The target was a metalloprotease from Microbacteriaceae, possibly one domain of a longer protein. The binder was a nanobody (VHH) of 118 residues. Both chains are numbered sequentially.

Target sequence: MKVTVTRHGGFAGITRTWTVDIDDLPDAAQWRKLVDSLPWDSPASAPQPDRFVYNVTCNQRRAVLPEEHLTDDWRRLISLVQGEPQPPRR

Starting binder sequence: QVQLVEYGGGSVQAGGYLRLSCVASGSVSSIDATGWYRQAPGKERELVASITSGGRINYADSVKGRFTISRDNAKNTVYLQMNSLKPEDTAVYYCAAEIRNLLDPRYWGQGTQVTVSS

Here is the predicted structure of the unmutated complex.
């Protein structure tokens, strides 16, 4: 189960993408439960200048999250994906 | 973690010039872009100029042709040369950096005052 986060926007307009396979993690069942509990398919908000927008995908589910609308649960999932430059998954 | 320190602010007469500096420390290799914002009293903070790690530069229309952003990588410093200053350029100028971290990627300096008198 791959979770992919693409960050768009900011004042420089730089796009970056991070991916993790949560089935490779020690607490995979806990993370699958978090993914299943999140409010996917939230309505898009009006764009804000210079703000970041997060596009989170997992299987067929997606969310578009302006940075100012990140709840603690969304931040927990996105922090899991955050890290050093990641090697590709096999 | 990135720390930003601005200096070079001050008071000048209209038509004058100032050069601002933004010195970065900490995880400076993680910086994707550095920008200058300004905020005048009672107004919203606005982006004035930016430069990416790859060298792409952008200016606000209000400063284009008068302000120049540049970078010295050896000193981890980004400059804003402000020429032909006008009273409407009076503001607190803030340095900002966007880093590659996924969450909380933006850092701010404390700001430096620029005052342009008639």
């Amino acid at each position: 189960m791959k979770v992919t986060v693409t960050r768009h926007g900011g004042f420089a307009g730089i796009t970056r993408t991070w991916t993790v396979d949560i089935d490779d993690l020690p607490d995979a069942a806990q993370w699958r439960k978090l993914v299943d509990s999140l409010p996917w398919d939230s309505p898009a908000s009006a764009p804000q200048p210079d703000r970041f927008v997060y596009n989170v995908t997992c299987n067929q589910r997606r969310a578009v999250l302006p940075e100012e609308h990140l709840t603690d649960d969304w931040r927990r999932l996105i922090s899991l994906v955050q890290g050093e430059p990641q090697p590709p998954r096999r | 973690q990135v720390q930003l320190v601005e200096y070079g602010g001050g008071s000048v007469q209209a038509g004058g010039y100032l050069r601002l500096s933004c010195v970065a420390s900490g995880s400076v290799s993680s910086i994707d872009a550095t920008g200058w914002y300004r905020q005048a009293p009672g107004k919203e903070r606005e982006l004035v100029a930016s430069i990416t790690s790859g060298g792409r530069i952008n200016y606000a229309d209000s400063v284009k042709g008068r302000f120049t952003i540049s970078r010295d990588n050896a000193k981890n410093t980004v400059y804003l040369q402000m020429n032909s200053l006008k009273p409407e350029d009076t503001a607190v100028y803030y340095c900002a950096a966007e880093i590659r971290n996924l969450l909380d990627p933006r850092y701010w300096g404390q700001g430096t005052q620029v005052t342009v008198s008639s």

The site combined an exposed loop, Gly9 to Ala12 with Phe11 at its center, strand residues including Arg7, Arg16, Trp18, Phe52 and Tyr54, and a helical face with Arg75, Ile78, Ser79 and Gln82. It was therefore partly greasy and partly rich in positive charge. In the starting design, binder residues Ala33, Tyr37, Leu47, Ser50 and Glu98 surrounded target Phe11, while the CDR3 residues Leu102 and Leu103 covered the strand and helix surface. Structures and binding changes alike were computed with a prediction model; nothing was measured in the lab. Each mutant was compared with the running best, at first the starting design.

## Mutant 1: D104S

The edit replaced Asp104, a CDR3 residue whose acidic side chain formed a salt bridge with target Arg75. The calculation placed the mutant level with the running best, which was kept. Ser104 had no steady contact with the target, and the neighboring Leu102, Leu103 and Pro105 each lost a contact. The salt bridge probably contributed little to the score in this context.

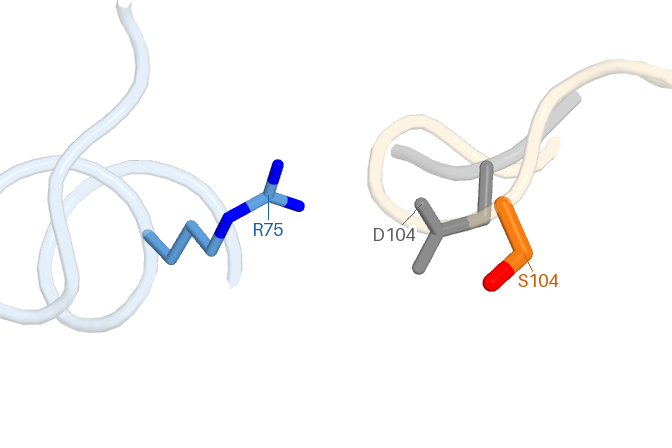
Close-up of D104S with target Arg75; the old side chain is gray, the new one orange and the target residue blue. Here and below, any dashes link polar atoms that lie close in one sampled model; only those that persist from model to model count as bonds in the text.

## Mutant 2: R100K

Arg100, in CDR3, lay against target Arg16 despite their like charges. The edit kept the positive charge on a different side chain. Predicted binding was essentially unchanged, and the running best stayed in place. Lys100 packed against Arg16 just as the arginine had, with the same unfavorable pairing of charges, which plausibly explains the neutral result.

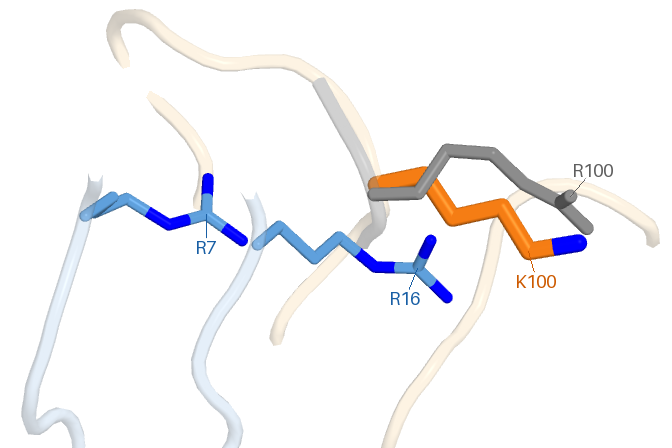
Close-up of R100K with target residues Arg7 and Arg16.

## Mutant 3: L103W + P105W

Two CDR3 residues became tryptophan. Leu103 had packed on target Tyr54, Arg75, Ile78 and Ser79, and its backbone had hydrogen-bonded to Gln82; Pro105 had packed on Arg7 and Phe52. The mutant was a far poorer predicted binder and was dropped. Trp103 moved to target Pro87 and Pro88, Trp105 moved to Glu67, and Leu102 lost its packing on Val5 and Trp18. The two large rings probably did not fit the original surface, though this pair could not show which did more harm.

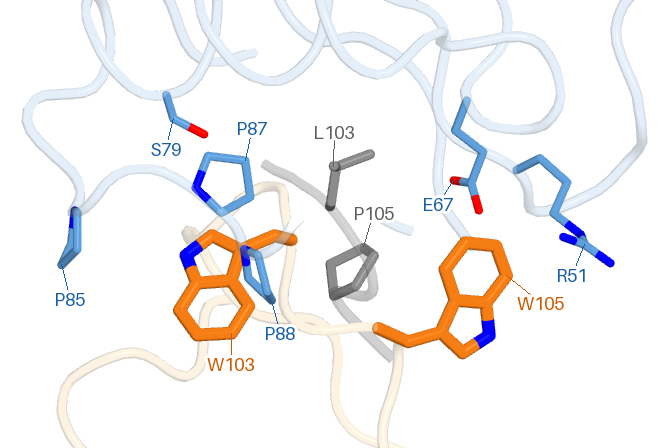
Close-up of L103W + P105W, with the old binder laid onto the new pose and target residues Glu67, Pro87 and Pro88 among those drawn.

## Mutant 4: A33L + L102A

One edit enlarged Ala33, a CDR1 residue packed on target Phe11. The other shortened Leu102, which had packed on Val5, Trp18, Tyr54, Ile78 and Gln82 while its backbone hydrogen-bonded to Tyr54. The combination was strongly disfavored by the calculation, so the running best remained. No binding arrangement could be predicted with confidence, leaving no new contacts to interpret. Lost apolar contact at 102 and added bulk at 33 were both possible causes.

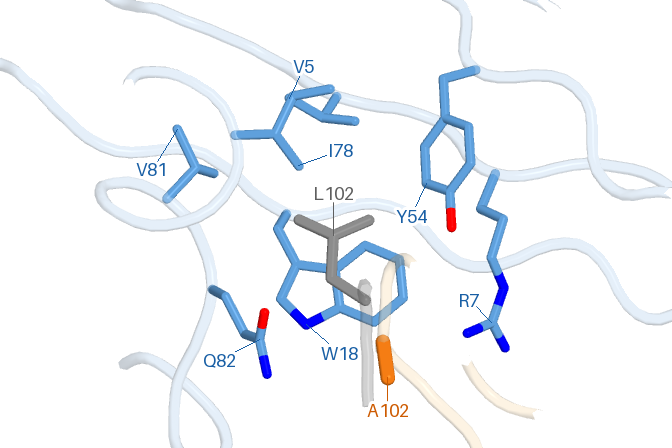
Close-up of the L102A edit from A33L + L102A, laid onto the earlier design's pose, with target residues Trp18, Tyr54, Ile78 and Gln82 among those drawn.

## Mutant 5: A33F

Here Ala33 was changed alone, placing a large aromatic side chain where a small one had rested against target Phe11. By the score the mutant was greatly inferior, and it was not carried forward. Again the model gave no reliable placement for the binder. The likely reason is size: phenylalanine probably needed more room than this position offered.

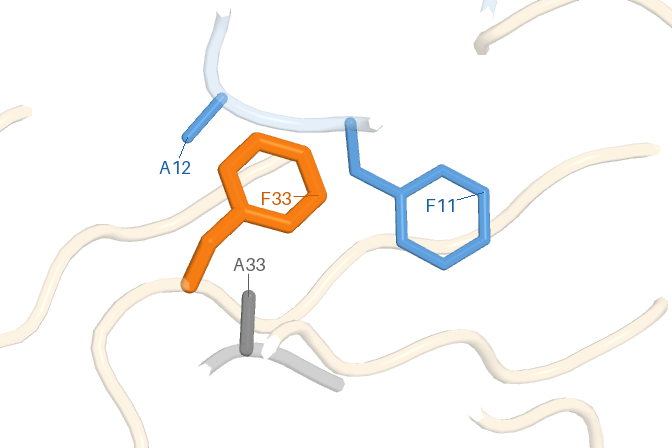
Close-up of A33F with target residues Phe11 and Ala12.

## Mutant 6: P105W

This edit tested tryptophan at 105 without a change at 103. Pro105 had packed on target Arg7 and Phe52. The modelled interaction became weaker, and the running best was retained. Trp105 still packed on Phe52 but not on Arg7, and Leu102 lost contact with Val5 and Trp18. The bulk of the new ring probably disturbed neighboring CDR3 packing. P105W was thus unfavorable by itself, while the share of L103W in the earlier pair stayed unknown.

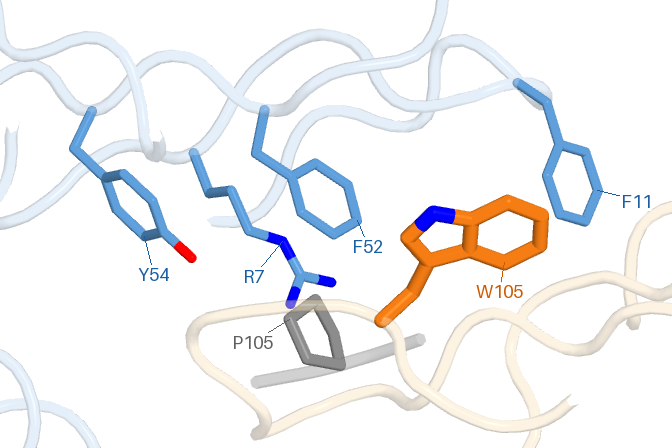
Close-up of P105W with target residues Arg7, Phe11, Phe52 and Tyr54.

## Mutant 7: L103R

The edit put a positive charge in place of Leu103, whose apolar side chain had packed on target Tyr54, Arg75, Ile78 and Ser79. Predicted binding was weaker, so the mutant was set aside. Arg103 packed only on Pro87, and binder Asp104 lost its salt bridge with Arg75. A charged side chain was probably a poor substitute for leucine on this surface, particularly near another arginine.

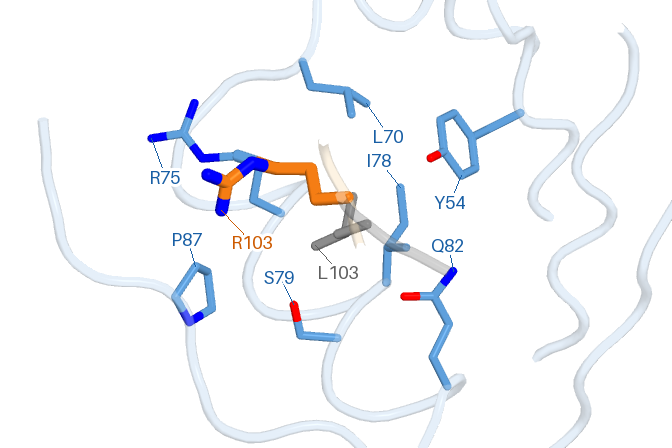
Close-up of L103R with target residues Tyr54, Arg75, Ile78, Ser79 and Pro87 among those drawn.

## Mutant 8: I99T + L102V

Ile99 had contacted the target only through a backbone hydrogen bond to Arg7. Leu102 had packed broadly on Val5, Trp18, Tyr54, Ile78 and Gln82. The paired edits made one residue more polar and the other shorter. The mutant was favored by the calculation and became the running best. Thr99 kept the backbone bond, while Val102 packed on just Ile78 and Gln82, with its backbone now bonded to Gln82. Fewer listed contacts do not explain the gain, nor can it be assigned to either edit.

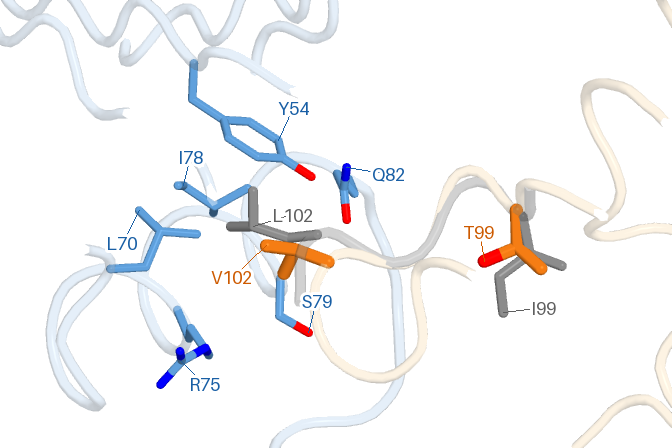
Close-up of I99T + L102V, with the old binder laid onto the new pose and target residues Tyr54, Ile78, Ser79 and Gln82 among those drawn.

## Mutant 9: V102R

Val102 of the new running best packed on target Ile78 and Gln82 and made a backbone hydrogen bond to Gln82. The edit exchanged this small apolar side chain for a long, charged one. The result was a much poorer predicted binder, and Val102 was kept. Arg102 formed a salt bridge with target Glu84, but its packing on Ile78 and Gln82 was gone. The new charge pair probably did not repay the lost apolar contact.

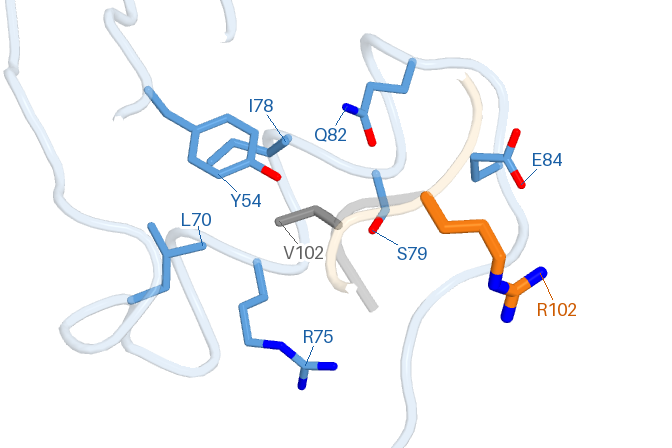
Close-up of V102R with target residues Ile78, Gln82 and Glu84 among those drawn.

## Mutant 10: T99W

Thr99 touched the target through its backbone, which hydrogen-bonded to Arg7. The edit introduced a large aromatic side chain. The mutant was inferior by the score, and the running best did not change. The backbone bond survived, but Trp99 gained no side-chain contact and Val102 lost its packing on Gln82. The added bulk probably had no useful surface to cover.

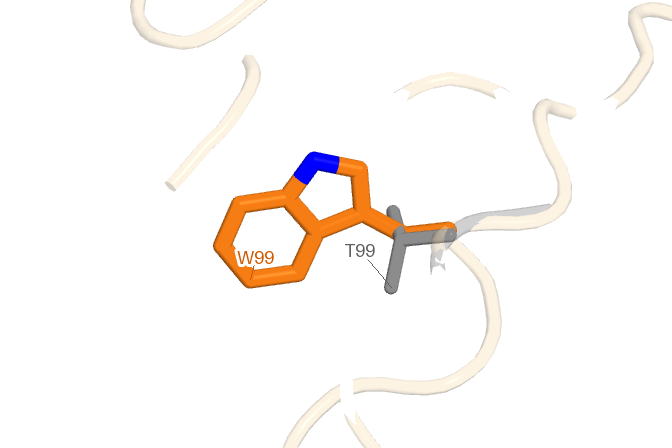
Close-up of T99W, where no target residue is close enough to be drawn.

## Mutant 11: L103F

In the running best, Leu103 packed on target Arg75 and Ser79. The edit retained an apolar side chain but made it aromatic. The calculation showed no meaningful preference, and leucine was kept. Phe103 added contact with Arg76, while Arg100 lost its packing on Arg16 and Val102 lost its contacts with Gln82. These gains and losses may have offset one another.

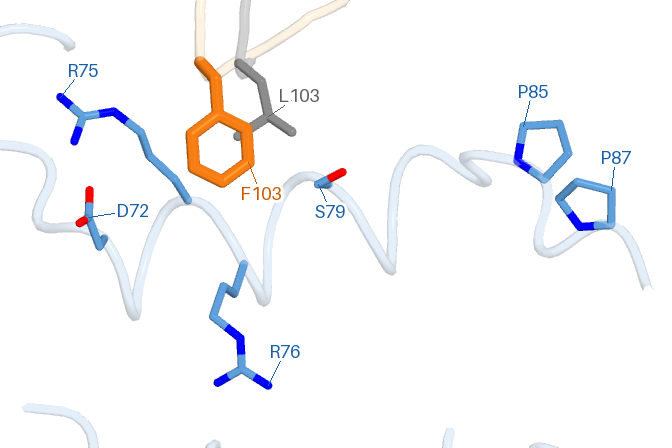
Close-up of L103F with target residues Arg75, Arg76 and Ser79 among those drawn.

## Mutant 12: T99E

This edit placed an acidic side chain at 99, where threonine made only a backbone hydrogen bond to target Arg7. The modelled interaction was much weaker, and the mutant was rejected. That bond remained and several others appeared nearby, but Glu99 formed no salt bridge; Val102 lost packing on Gln82, and Leu103 on Ser79. The contacts do not fully account for so large a drop.

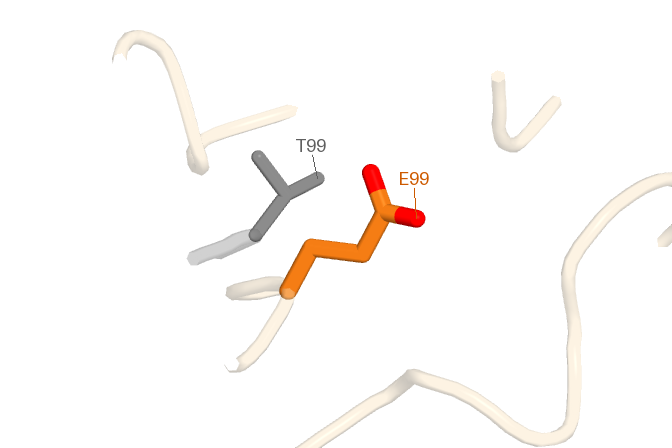
Close-up of T99E, where no target residue is close enough to be drawn.

## Mutant 13: G35V

Gly35, in CDR1, came only marginally near target Phe11. The edit gave this position a branched apolar side chain. The mutant was disfavored by the calculation, leaving the running best intact. Val35 did pack on Phe11, but Ala33, Leu47 and Ser50 all lost their contacts with that same ring. The extra bulk probably disrupted a fit that had depended on glycine.

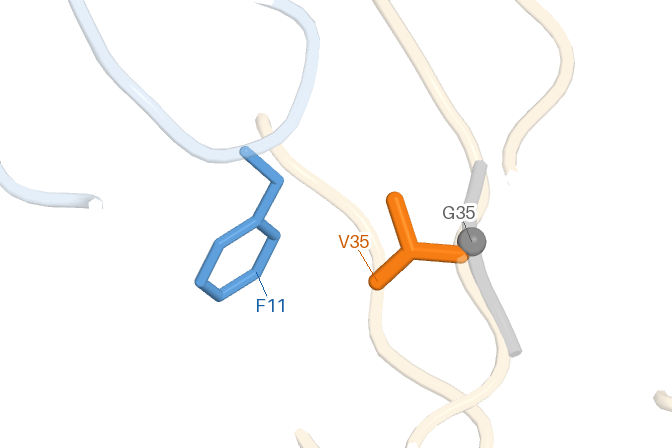
Close-up of G35V with target Phe11.

## Mutant 14: T99A + P105L

Thr99 made its backbone bond to target Arg7, and Pro105 packed on Phe52. The edits removed the hydroxyl at 99 and put a flexible apolar side chain at 105. Together they gave a poorer predicted binder, which was not adopted. Ala99 preserved the backbone bond and Leu105 reached Tyr54 and Glu67, but Val102 lost its packing on Gln82. The separate effects of the edits remained unresolved.

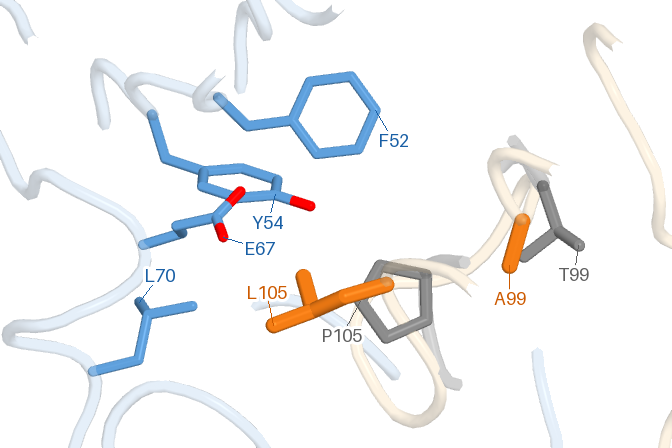
Close-up of T99A + P105L with target residues Phe52, Tyr54, Glu67 and Leu70.

## Mutant 15: R100D

Arg100 still packed on target Arg16 with like charges close together, and its backbone hydrogen-bonded to Gln82. The edit reversed the binder's charge. Predicted binding became stronger, and Asp100 entered the running best. It retained both the packing and the backbone bond. Relief of the charge repulsion is the likely reason, consistent with the neutral R100K edit, which had kept the positive charge.

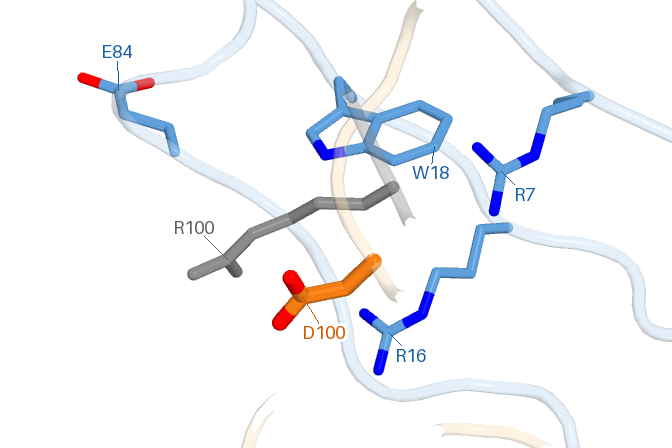
Close-up of R100D with target residues Arg7, Arg16, Trp18 and Glu84.

## Mutant 16: N101L

Asn101 contacted target Arg7 through a backbone hydrogen bond. The edit replaced its polar side chain with an apolar one. The mutant was superior by the score and became the running best. Leu101 kept the backbone bond without a listed side-chain contact, and Asp104 regained its salt bridge with Arg75. That may have helped, but the contacts leave the improvement largely unexplained.

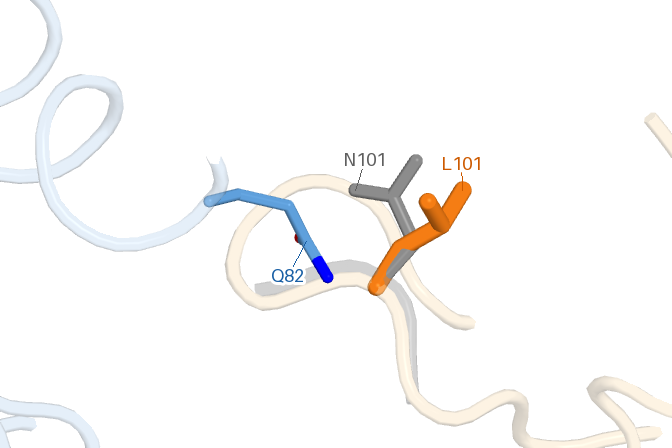
Close-up of N101L with target Gln82.

## Mutant 17: D32P + R56K

Asp32, in CDR1, packed on target Ile14 and formed a salt bridge with Arg16. Arg56, in CDR2, used its side chain to hydrogen-bond to the backbone of Ala12. The paired edits removed the first charge but preserved the second. Predicted binding was weaker, and the running best was retained. Pro32 barely reached Ile14, Lys56 had no steady contact, and Asp100 lost its packing on Arg16. Loss of the acidic partner for Arg16 probably mattered, although the pair does not isolate it.

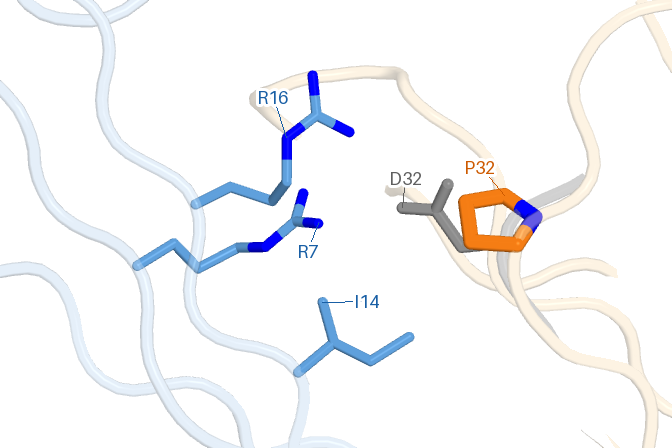
Close-up of D32P + R56K with target residues Arg7, Ile14 and Arg16.

## Final design and what the target favors

The best design overall was mutant 16, carrying I99T + R100D + N101L + L102V relative to the start. The calculation favored it by a wide margin over the starting design, with a confidently predicted interface.

Final binder sequence: QVQLVEYGGGSVQAGGYLRLSCVASGSVSSIDATGWYRQAPGKERELVASITSGGRINYADSVKGRFTISRDNAKNTVYLQMNSLKPEDTAVYYCAAETDLVLDPRYWGQGTQVTVSS

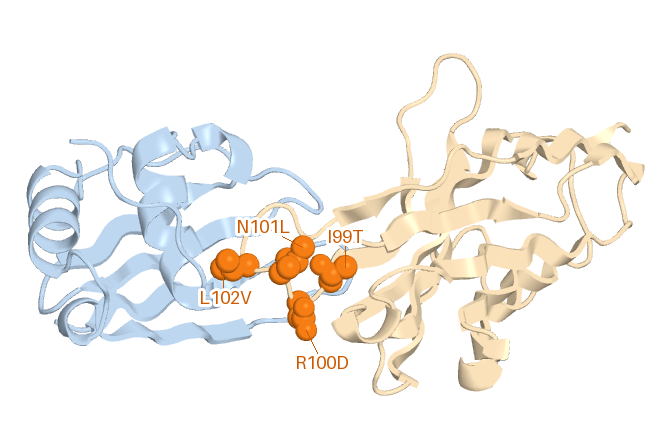
The whole final complex, with the target pale blue, the binder pale orange and the side chains that differ from the start shown as orange spheres.

The predictions favor a binder that holds target Phe11 in a close-fitting pocket. Small residues suited binder positions 33 and 35: phenylalanine at 33 and valine at 35 were both unfavorable. Tyr37, Leu47, Ser50 and Glu98 also lined this region but were never varied.

Along the strand and helix surface, position 103 favored an apolar side chain, with leucine and phenylalanine similar and arginine worse. Position 102 accepted valine within a successful pair, whereas arginine was strongly unfavorable. Proline was the best residue tried at 105; tryptophan alone was worse, and leucine was tested only in an unfavorable pair.

Near target Arg16, the predictions favor acidity at 100 and probably at 32, though the evidence at 32 came from a pair. Asp104 could pair with Arg75, but serine scored about the same in the starting design. Threonine at 99 outperformed tryptophan and glutamate, and leucine at 101 was favored, for reasons the contacts do not settle. The main things to avoid are bulk around Phe11, positive charge at 102 or 103, and the assumption that more contacts always mean stronger predicted binding.